# Editing a nanobody against a DUF5069 domain-containing protein

The target is a DUF5069 domain-containing protein: MSVPATDLNQRPIPAFPPWLDLPPGYIVNDWIAWQKGKLVAARLRAHPEDVQIGIDWLESHRARLSGFDLDWLKMLQTRPVEEIAELIESPSPEAQQWRSGMPFKGEPFVTQAQMEAIRERAYAG

The starting nanobody, numbered sequentially along its chain: EVQLVESGGGLVQTGGSLRLSCTASGSMDLIVFMGWYRQVPGTQYELVAGISVFLGTTYEDSVKGRFTISRDNAKNTLYLQMNSLKPEDTGMYYCAGLKLMRKLASWGQGTQVTVSS

Backbone model:
């Protein structure tokens, strides 16, 4: 597979591992979610009271909560905001799992402009 | 821009061990994969081992069970532990960082590994 790249020493372009081919749902999506997690973490540190927005969102959907949603609700109700922020901004596999269900959707956590900027960075390189 | 500096190569006897290090500096926020590549004389470059920012790993078949890649995110350092080295492992080893959309961010300068029989 051929990939355009700069090689200042005129070395062959390295072969990409197969999982870096970027169909939907692959590493690009995980990277975008990670960047969103950083923005959510920053908002929660600046406005710790906004943890309640996530709690309210989960409570308003209580009839449809999964076990994972209940794990989120417990975490929001019992953990310091700094611990929540550290988790959701982390690149770790545990953080990836938690971010997949985080109840901080859109404003005030991530604006449309911020989301557009994240996508632009992802594809511009 | 990202800069990569390799170290840890050298001369070792068959069955010996070496640990390669690759320290990255500069902006890392777009780097999603780092890998060790080698050029064995008479061949093209091949991916020996790689690790994503999310810690998924991949290994070339001939090194599985003998080599271990790891990453220390606090130090921005990639490691390759090479055990049970064979003369066939001799070559120039390069660290490379890859961005999203399969773009090369940087190559290191290379570090020589020589395995004597």
């Amino acid at each position: 597979m051929s990939v355009p790249a700069t090689d200042l020493n005129q070395r062959p372009i390295p072969a990409f591992p197969p999982w870096l081919d970027l169909p939907p749902g692959y590493i690009v999506n995980d990277w975008i979610a990670w960047q969103k997690g950083k923005l959510v973490a920053a908002r929660l540190r600046a406005h710790p009271e906004d943890v309640q927005i996530g709690i309210d969102w989960l409570e308003s959907h209580r009839a449809r909560l999964s076990g994972f949603d209940l794990d989120w609700l417990k975490m929001l109700q019992t953990r310091p905001v700094e611990e929540i922020a550290e988790l959701i901004e982390s690149p770790s596999p545990e953080a990836q799992q938690w971010r997949s269900g985080m109840p901080f959707k859109g404003e005030p956590f991530v604006t449309q402009a911020q989301m557009e900027a994240i996508r632009e960075r992802a594809y511009a390189g | 821009e990202v800069q990569l500096v390799e170290s840890g190569g050298g001369l070792v006897q068959t069955g010996g061990s070496l640990r390669l290090s690759c320290t990255a500096s500069g902006s890392m926020d777009l780097i999603v994969f780092m890998g060790w590549y080698r050029q064995v004389p008479g061949t093209q470059y091949e991916l020996v081992a790689g690790i994503s920012v999310f810690l998924g790993t991949t290994y070339e078949d001939s090194v599985k069970g003998r080599f271990t890649i790891s990453r220390d995110n606090a130090k921005n350092t990639l490691y390759l532990q090479m055990n049970s080295l064979k003369p066939e492992d001799t070559g120039m080893y390069y660290c490379a960082g890859l961005k999203l959309m399969r773009k090369l961010a940087s190559w290191g300068q290379g570090t020589q590994v020589t395995v004597s029989s």

Every structure and binding outcome here is predicted, and none is measured.

## 1. Does F33K bring stronger binding than the starting design?

Yes, stronger binding is predicted. In the binder's CDR1, F33 rests against target P17, W19 and L20. The pose shifts, and lysine reaches target F16 and D21 instead, while binder L47, A96 and K99 gain contacts. Lysine plausibly suits this spot by offering a hydrocarbon stem to the ring and a positive tip to the acid. This design becomes the parent, the base for further edits.

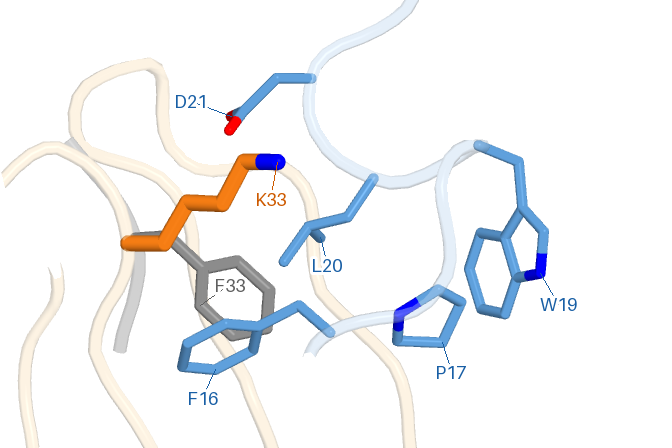
F33K, with the old side chain gray, the new one orange, and target F16, P17, W19, L20 and D21 blue. Throughout, dashed lines are the polar contacts of just the one model drawn; some don't hold up in repeat predictions, and the text doesn't count them.

## 2. Would G97I give me a better binder?

No, a far worse one is predicted. In CDR3, G97 only grazes target P14, and isoleucine finds no lasting partner. The binder shifts, and its D29 loses a backbone hydrogen bond to target W31, packing against W34 and a salt bridge to K38. The harm may therefore be indirect. The parent stays.

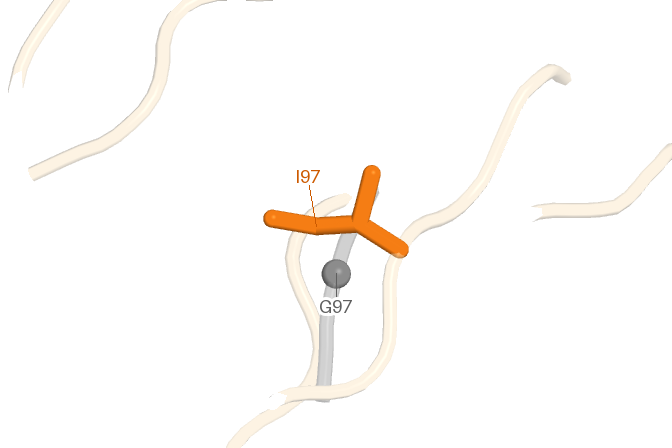
G97I, with no target residue near enough to draw.

## 3. What's the likely effect of D29Y+L30G+K33A+L104I?

A large loss in predicted binding. In the parent, CDR1's D29 engages target W31, W34 and K38, L30 lies against target W31 and G125, and K33 meets target F16 and D21. CDR3's L104 touches target P14.

The variant cannot be placed reliably on the target. Stripping charge and packing from CDR1 is a plausible cause, but no single edit can be blamed. All are dropped.

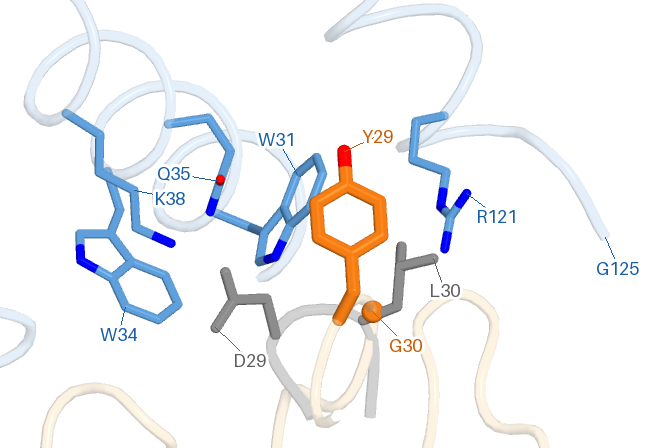
D29Y+L30G, shown with target W31, W34, Q35, K38, R121 and G125.

## 4. Would G35S+G97Y+L98I+L100I hurt the binder's grip?

No, predicted binding holds about steady. CDR1's position 35 swaps a glancing touch on target F16 for a hydrogen bond to D21. In CDR3, Y97 has no stable partner, I98 keeps target F16 and trades P14 for P23, and I100 keeps target V28, W31 and A122 but loses I27.

The pose shifts, and binder D29 loses the same contacts as in round 2, so their loss alone seems insufficient to explain that earlier drop. Here gains may offset losses. The parent stays.

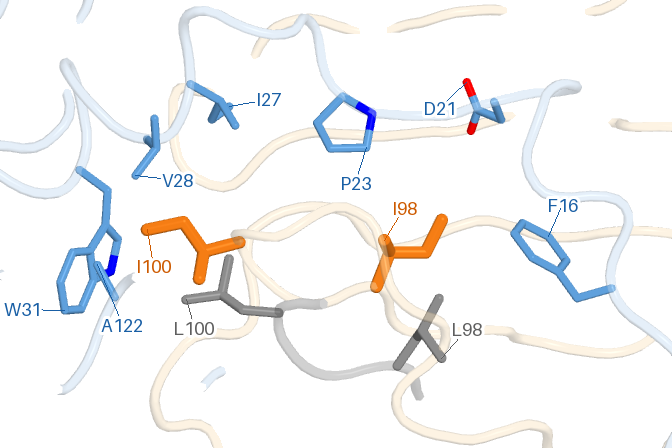
L98I+L100I among target F16, P23, I27, V28, W31 and A122.

## 5. Does T58G+A105P bind more strongly than the parent?

Yes, the prediction is stronger binding. CDR2's T58 sits against target P17 and W19, whereas glycine only brushes W19. In CDR3, A105 has no regular partner, but proline lays its nonpolar ring against target I13 and F16.

As the pose shifts, framework Y45, L47 and Y94 gain contacts with target P14, P17 and R11, respectively. Extra room, new packing or both could be responsible. Both edits carry forward.

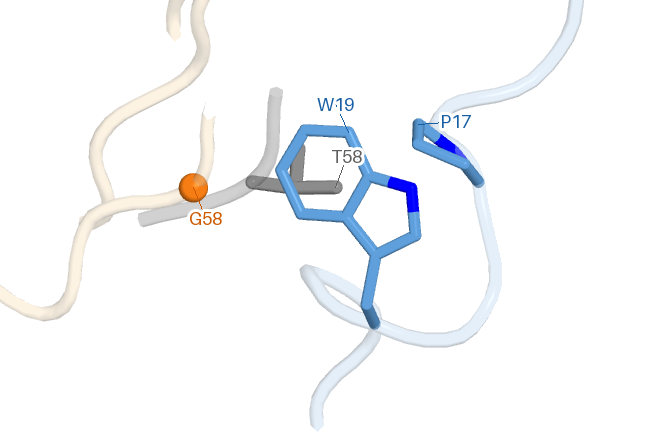
T58G beside target P17 and W19.

## 6. Would V53L+L104T give me a better binder?

No, a worse one is expected. CDR2's position 53 leans on target W34 with either side chain, and CDR3's position 104 has no consistent contact before or after. Binder F54 gains target I27, while binder Y45 loses target P14. These contacts don't explain the decline, and the parent stays.

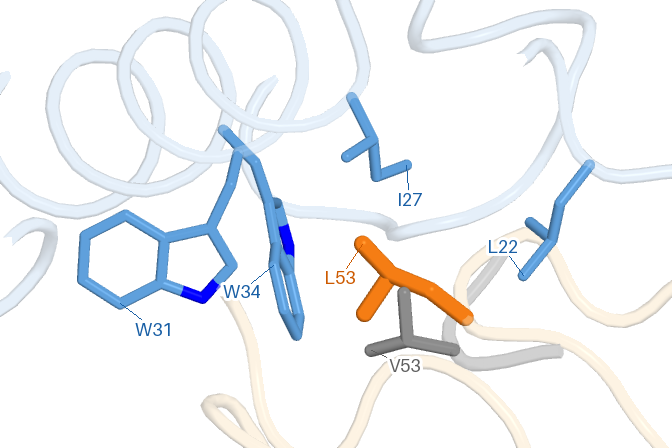
V53L near target L22, I27, W31 and W34.

## 7. What's the likely effect of F54Y+K99S?

A steep fall in predicted binding. CDR2's F54 nestles among target D30, W31, W34, P91 and Q96. Tyrosine keeps the last two and adds L22, but leaves D30 and both tryptophans. Framework contacts with target P14 and R11 also go.

CDR3's position 99 skims target G125 either way. That suggests tyrosine's hydroxyl fits the aromatic pocket poorly, though the edit isn't tested alone. Neither is kept.

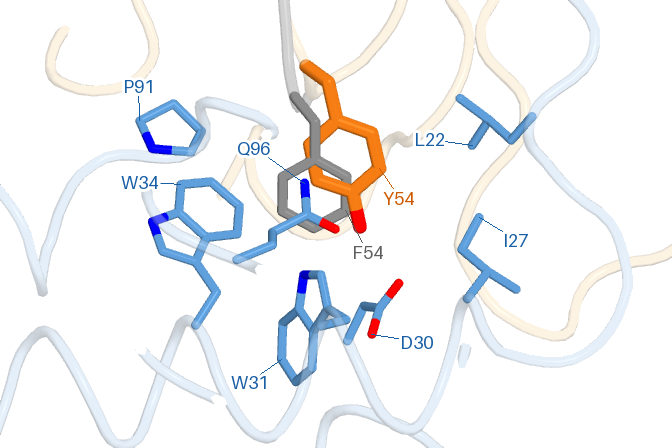
F54Y with target L22, D30, W31, W34, P91 and Q96.

## 8. Would K33L+S52A+V53L+G56P hurt the binder's grip?

No, it is predicted to improve it. In CDR1, L33 keeps target F16 but gives up the salt bridge lysine now makes with D21. In CDR2, A52 trades a light touch on target L20 for packing against P23, L53 stays on target W34, and P56 grazes target D21 and P93 instead of L20.

Binder F54 gains target I27 and a backbone-to-backbone hydrogen bond with P91. Proline may stiffen the loop in a helpful shape, but the credit belongs to the set, which joins the parent.

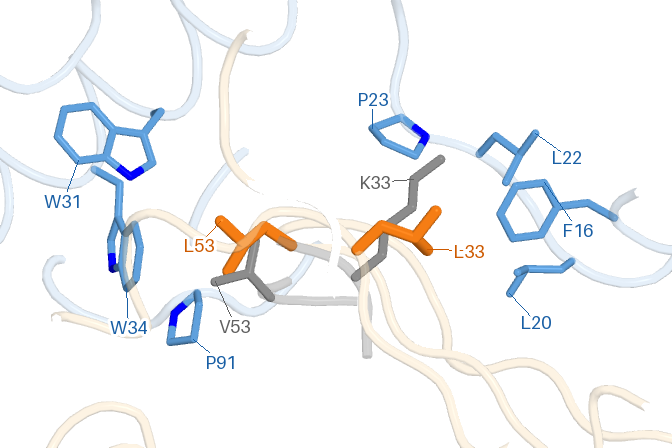
K33L+V53L with target F16, L20, P23, W31 and W34.

## 9. Does D29Y+F54R bring stronger binding?

No, predicted binding weakens sharply, and no dependable pose emerges. The parent's D29 contacts target W31, W34 and Q35 and forms salt bridges with K38 and R121, which neutral tyrosine cannot replace. Arginine at binder position 54 puts a charge where a ring lay against target I27, W31 and W34. Either change could be costly, and both are discarded.

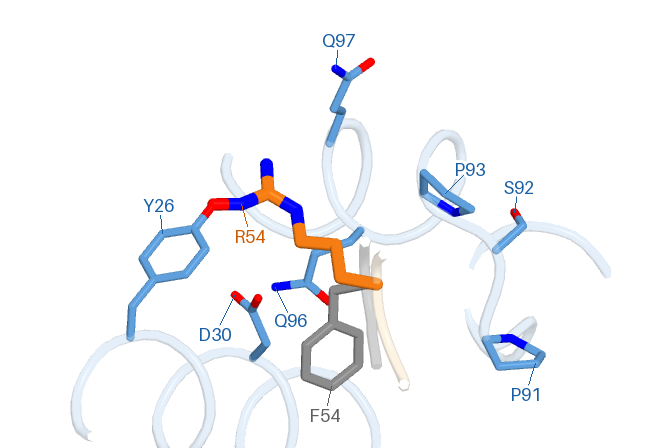
F54R, shown with target Y26, D30, P91, P93 and Q96.

## 10. Would L55G give me a better binder?

No, the modelled binder is worse. CDR2's L55 rests against target D21, and glycine holds no contact. Binder L33 gains target L22, but the hydrogen bonds from binder D29 to target Q35 and binder F54 to target P91 disappear. Flexible glycine may loosen the loop that presents F54. Leucine stays.

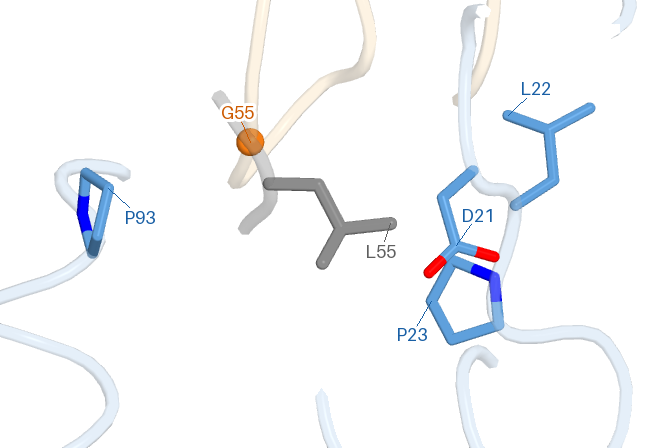
L55G near target D21, L22, P23 and P93.

## 11. What's the likely effect of L55G+P56N?

A loss in binding is predicted. Binder G55 gives up target D21 and only brushes P91 and P93, while position 56 moves its faint contact from target D21 and P93 to L20. Binder F54 loses target W31 and its hydrogen bond to P91, again consistent with a slacker CDR2. The parent is unchanged.

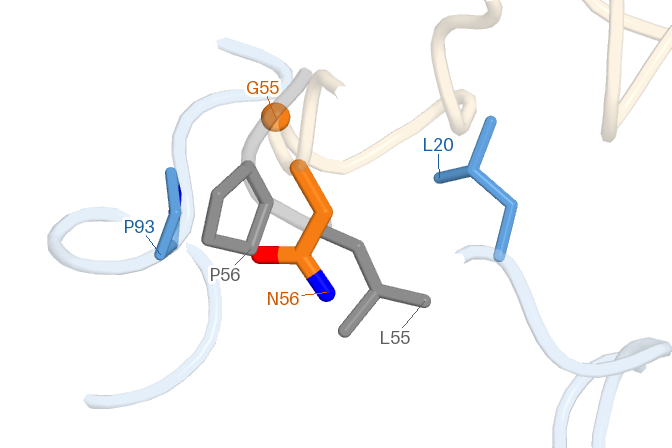
L55G+P56N near target L20 and P93, with the old binder laid onto the new pose.

## 12. Would L30I+L55W hurt the binder's grip?

Yes, it is expected to weaken binding. CDR1's position 30 stays against target W31, while CDR2's bulkier W55 moves from target D21 to L20 and L22. Binder Y45 gains target P12, but binder D29 loses its hydrogen bond to target Q35. Both replacements are hydrophobic, so shape may be the problem. Neither is kept.

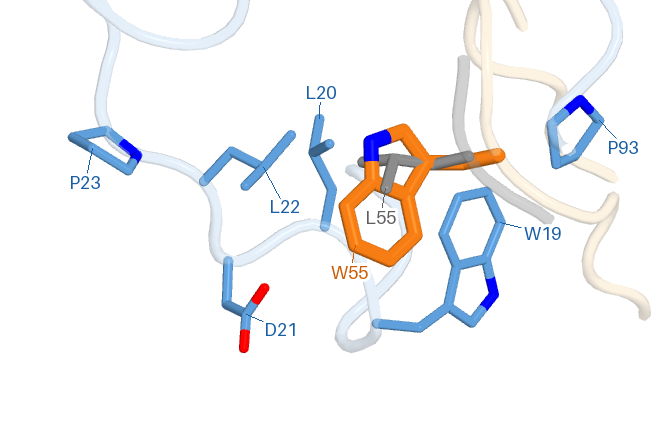
L55W beside target W19, L20, D21, L22, P23 and P93.

## 13. Does T57A+M101G bind more strongly than the parent?

Yes, computed binding strengthens. CDR2's position 57 has no lasting target contact in either form, and glycine in CDR3 removes methionine's packing against target V28 and Y123. With nothing gained elsewhere, the contacts don't explain the improvement. Both edits carry forward.

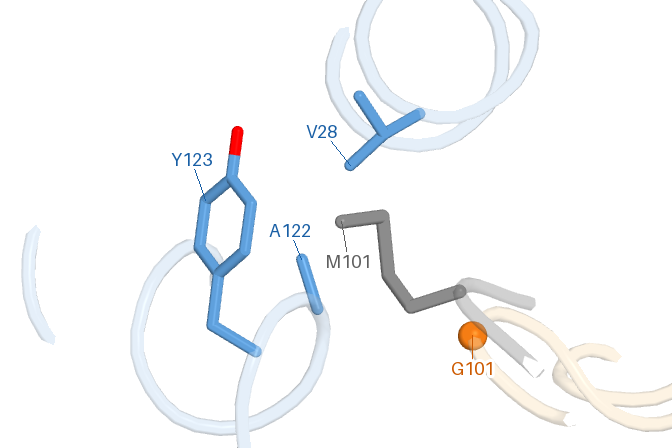
M101G near target V28, A122 and Y123.

## 14. Would G58S+K103R give me a better binder?

No, a worse one is predicted. Where CDR2's G58 just skims target W19, serine presses against W19 and L20 and hydrogen-bonds to D21. In CDR3, R103 loses lysine's faint touch on target I13, while framework W107 gains target P14. The added contacts don't account for the decline, and the parent stays.

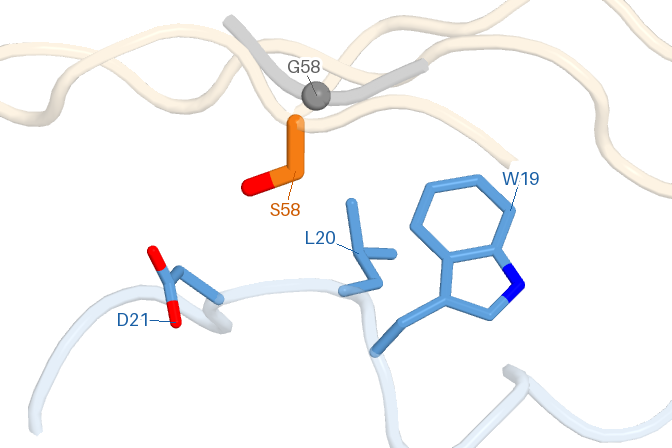
G58S beside target W19, L20 and D21.

## 15. What's the likely effect of L33F+G58I?

Weaker predicted binding. Binder F33 keeps target F16 and L20 but trades P23 for P17, and binder I58 settles against target W19. The pose shifts: binder P105 gains target F16, but L47, A52 and L55 lose target W19, P23 and D21, respectively. The extra bulk may push them away. Both edits are dropped.

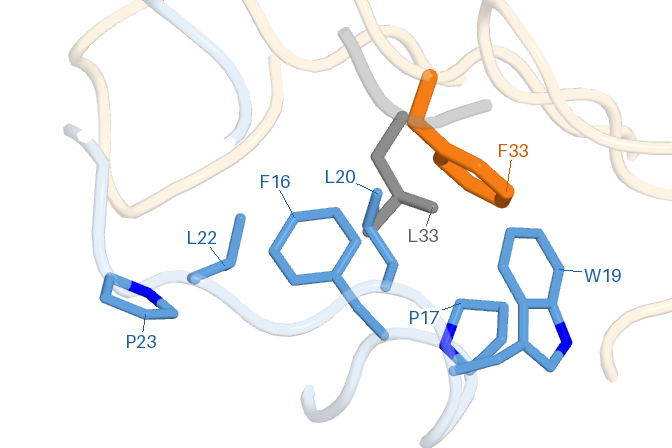
L33F among target F16, P17, W19, L20, L22 and P23.

## What does this target want from a binder?

The best design comes from round 13 and is predicted to bind far better than the start. It carries F33L+S52A+V53L+G56P+T57A+T58G+M101G+A105P.

Its sequence: EVQLVESGGGLVQTGGSLRLSCTASGSMDLIVLMGWYRQVPGTQYELVAGIALFLPAGYEDSVKGRFTISRDNAKNTLYLQMNSLKPEDTGMYYCAGLKLGRKLPSWGQGTQVTVSS

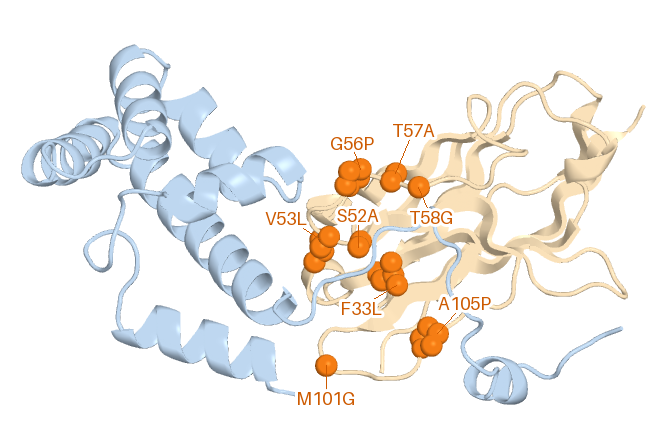
The final complex, with the target pale blue, the binder pale orange and the changed side chains as orange spheres.

The predictions favor two anchors: phenylalanine at binder position 54, against target W31, W34 and P91, and aspartate at 29, paired with target K38 and R121. Every variant replacing either fares far worse, though each also carries other edits.

Around them, the predictions favor nonpolar packing. Binder L30, L53 and L100 cover those tryptophans, L33 and A52 meet target P23, and P105 meets target I13. Framework Y37, Y45, L47 and W107 line the target loop from R11 to W19. In CDR2, L55 and P56 appear to support F54.

The predictions argue against glycine at binder position 55, isoleucine at 97 and, more tentatively, any side chain at 58. They favor preserving the fit around the anchors over simply adding bulk or contacts.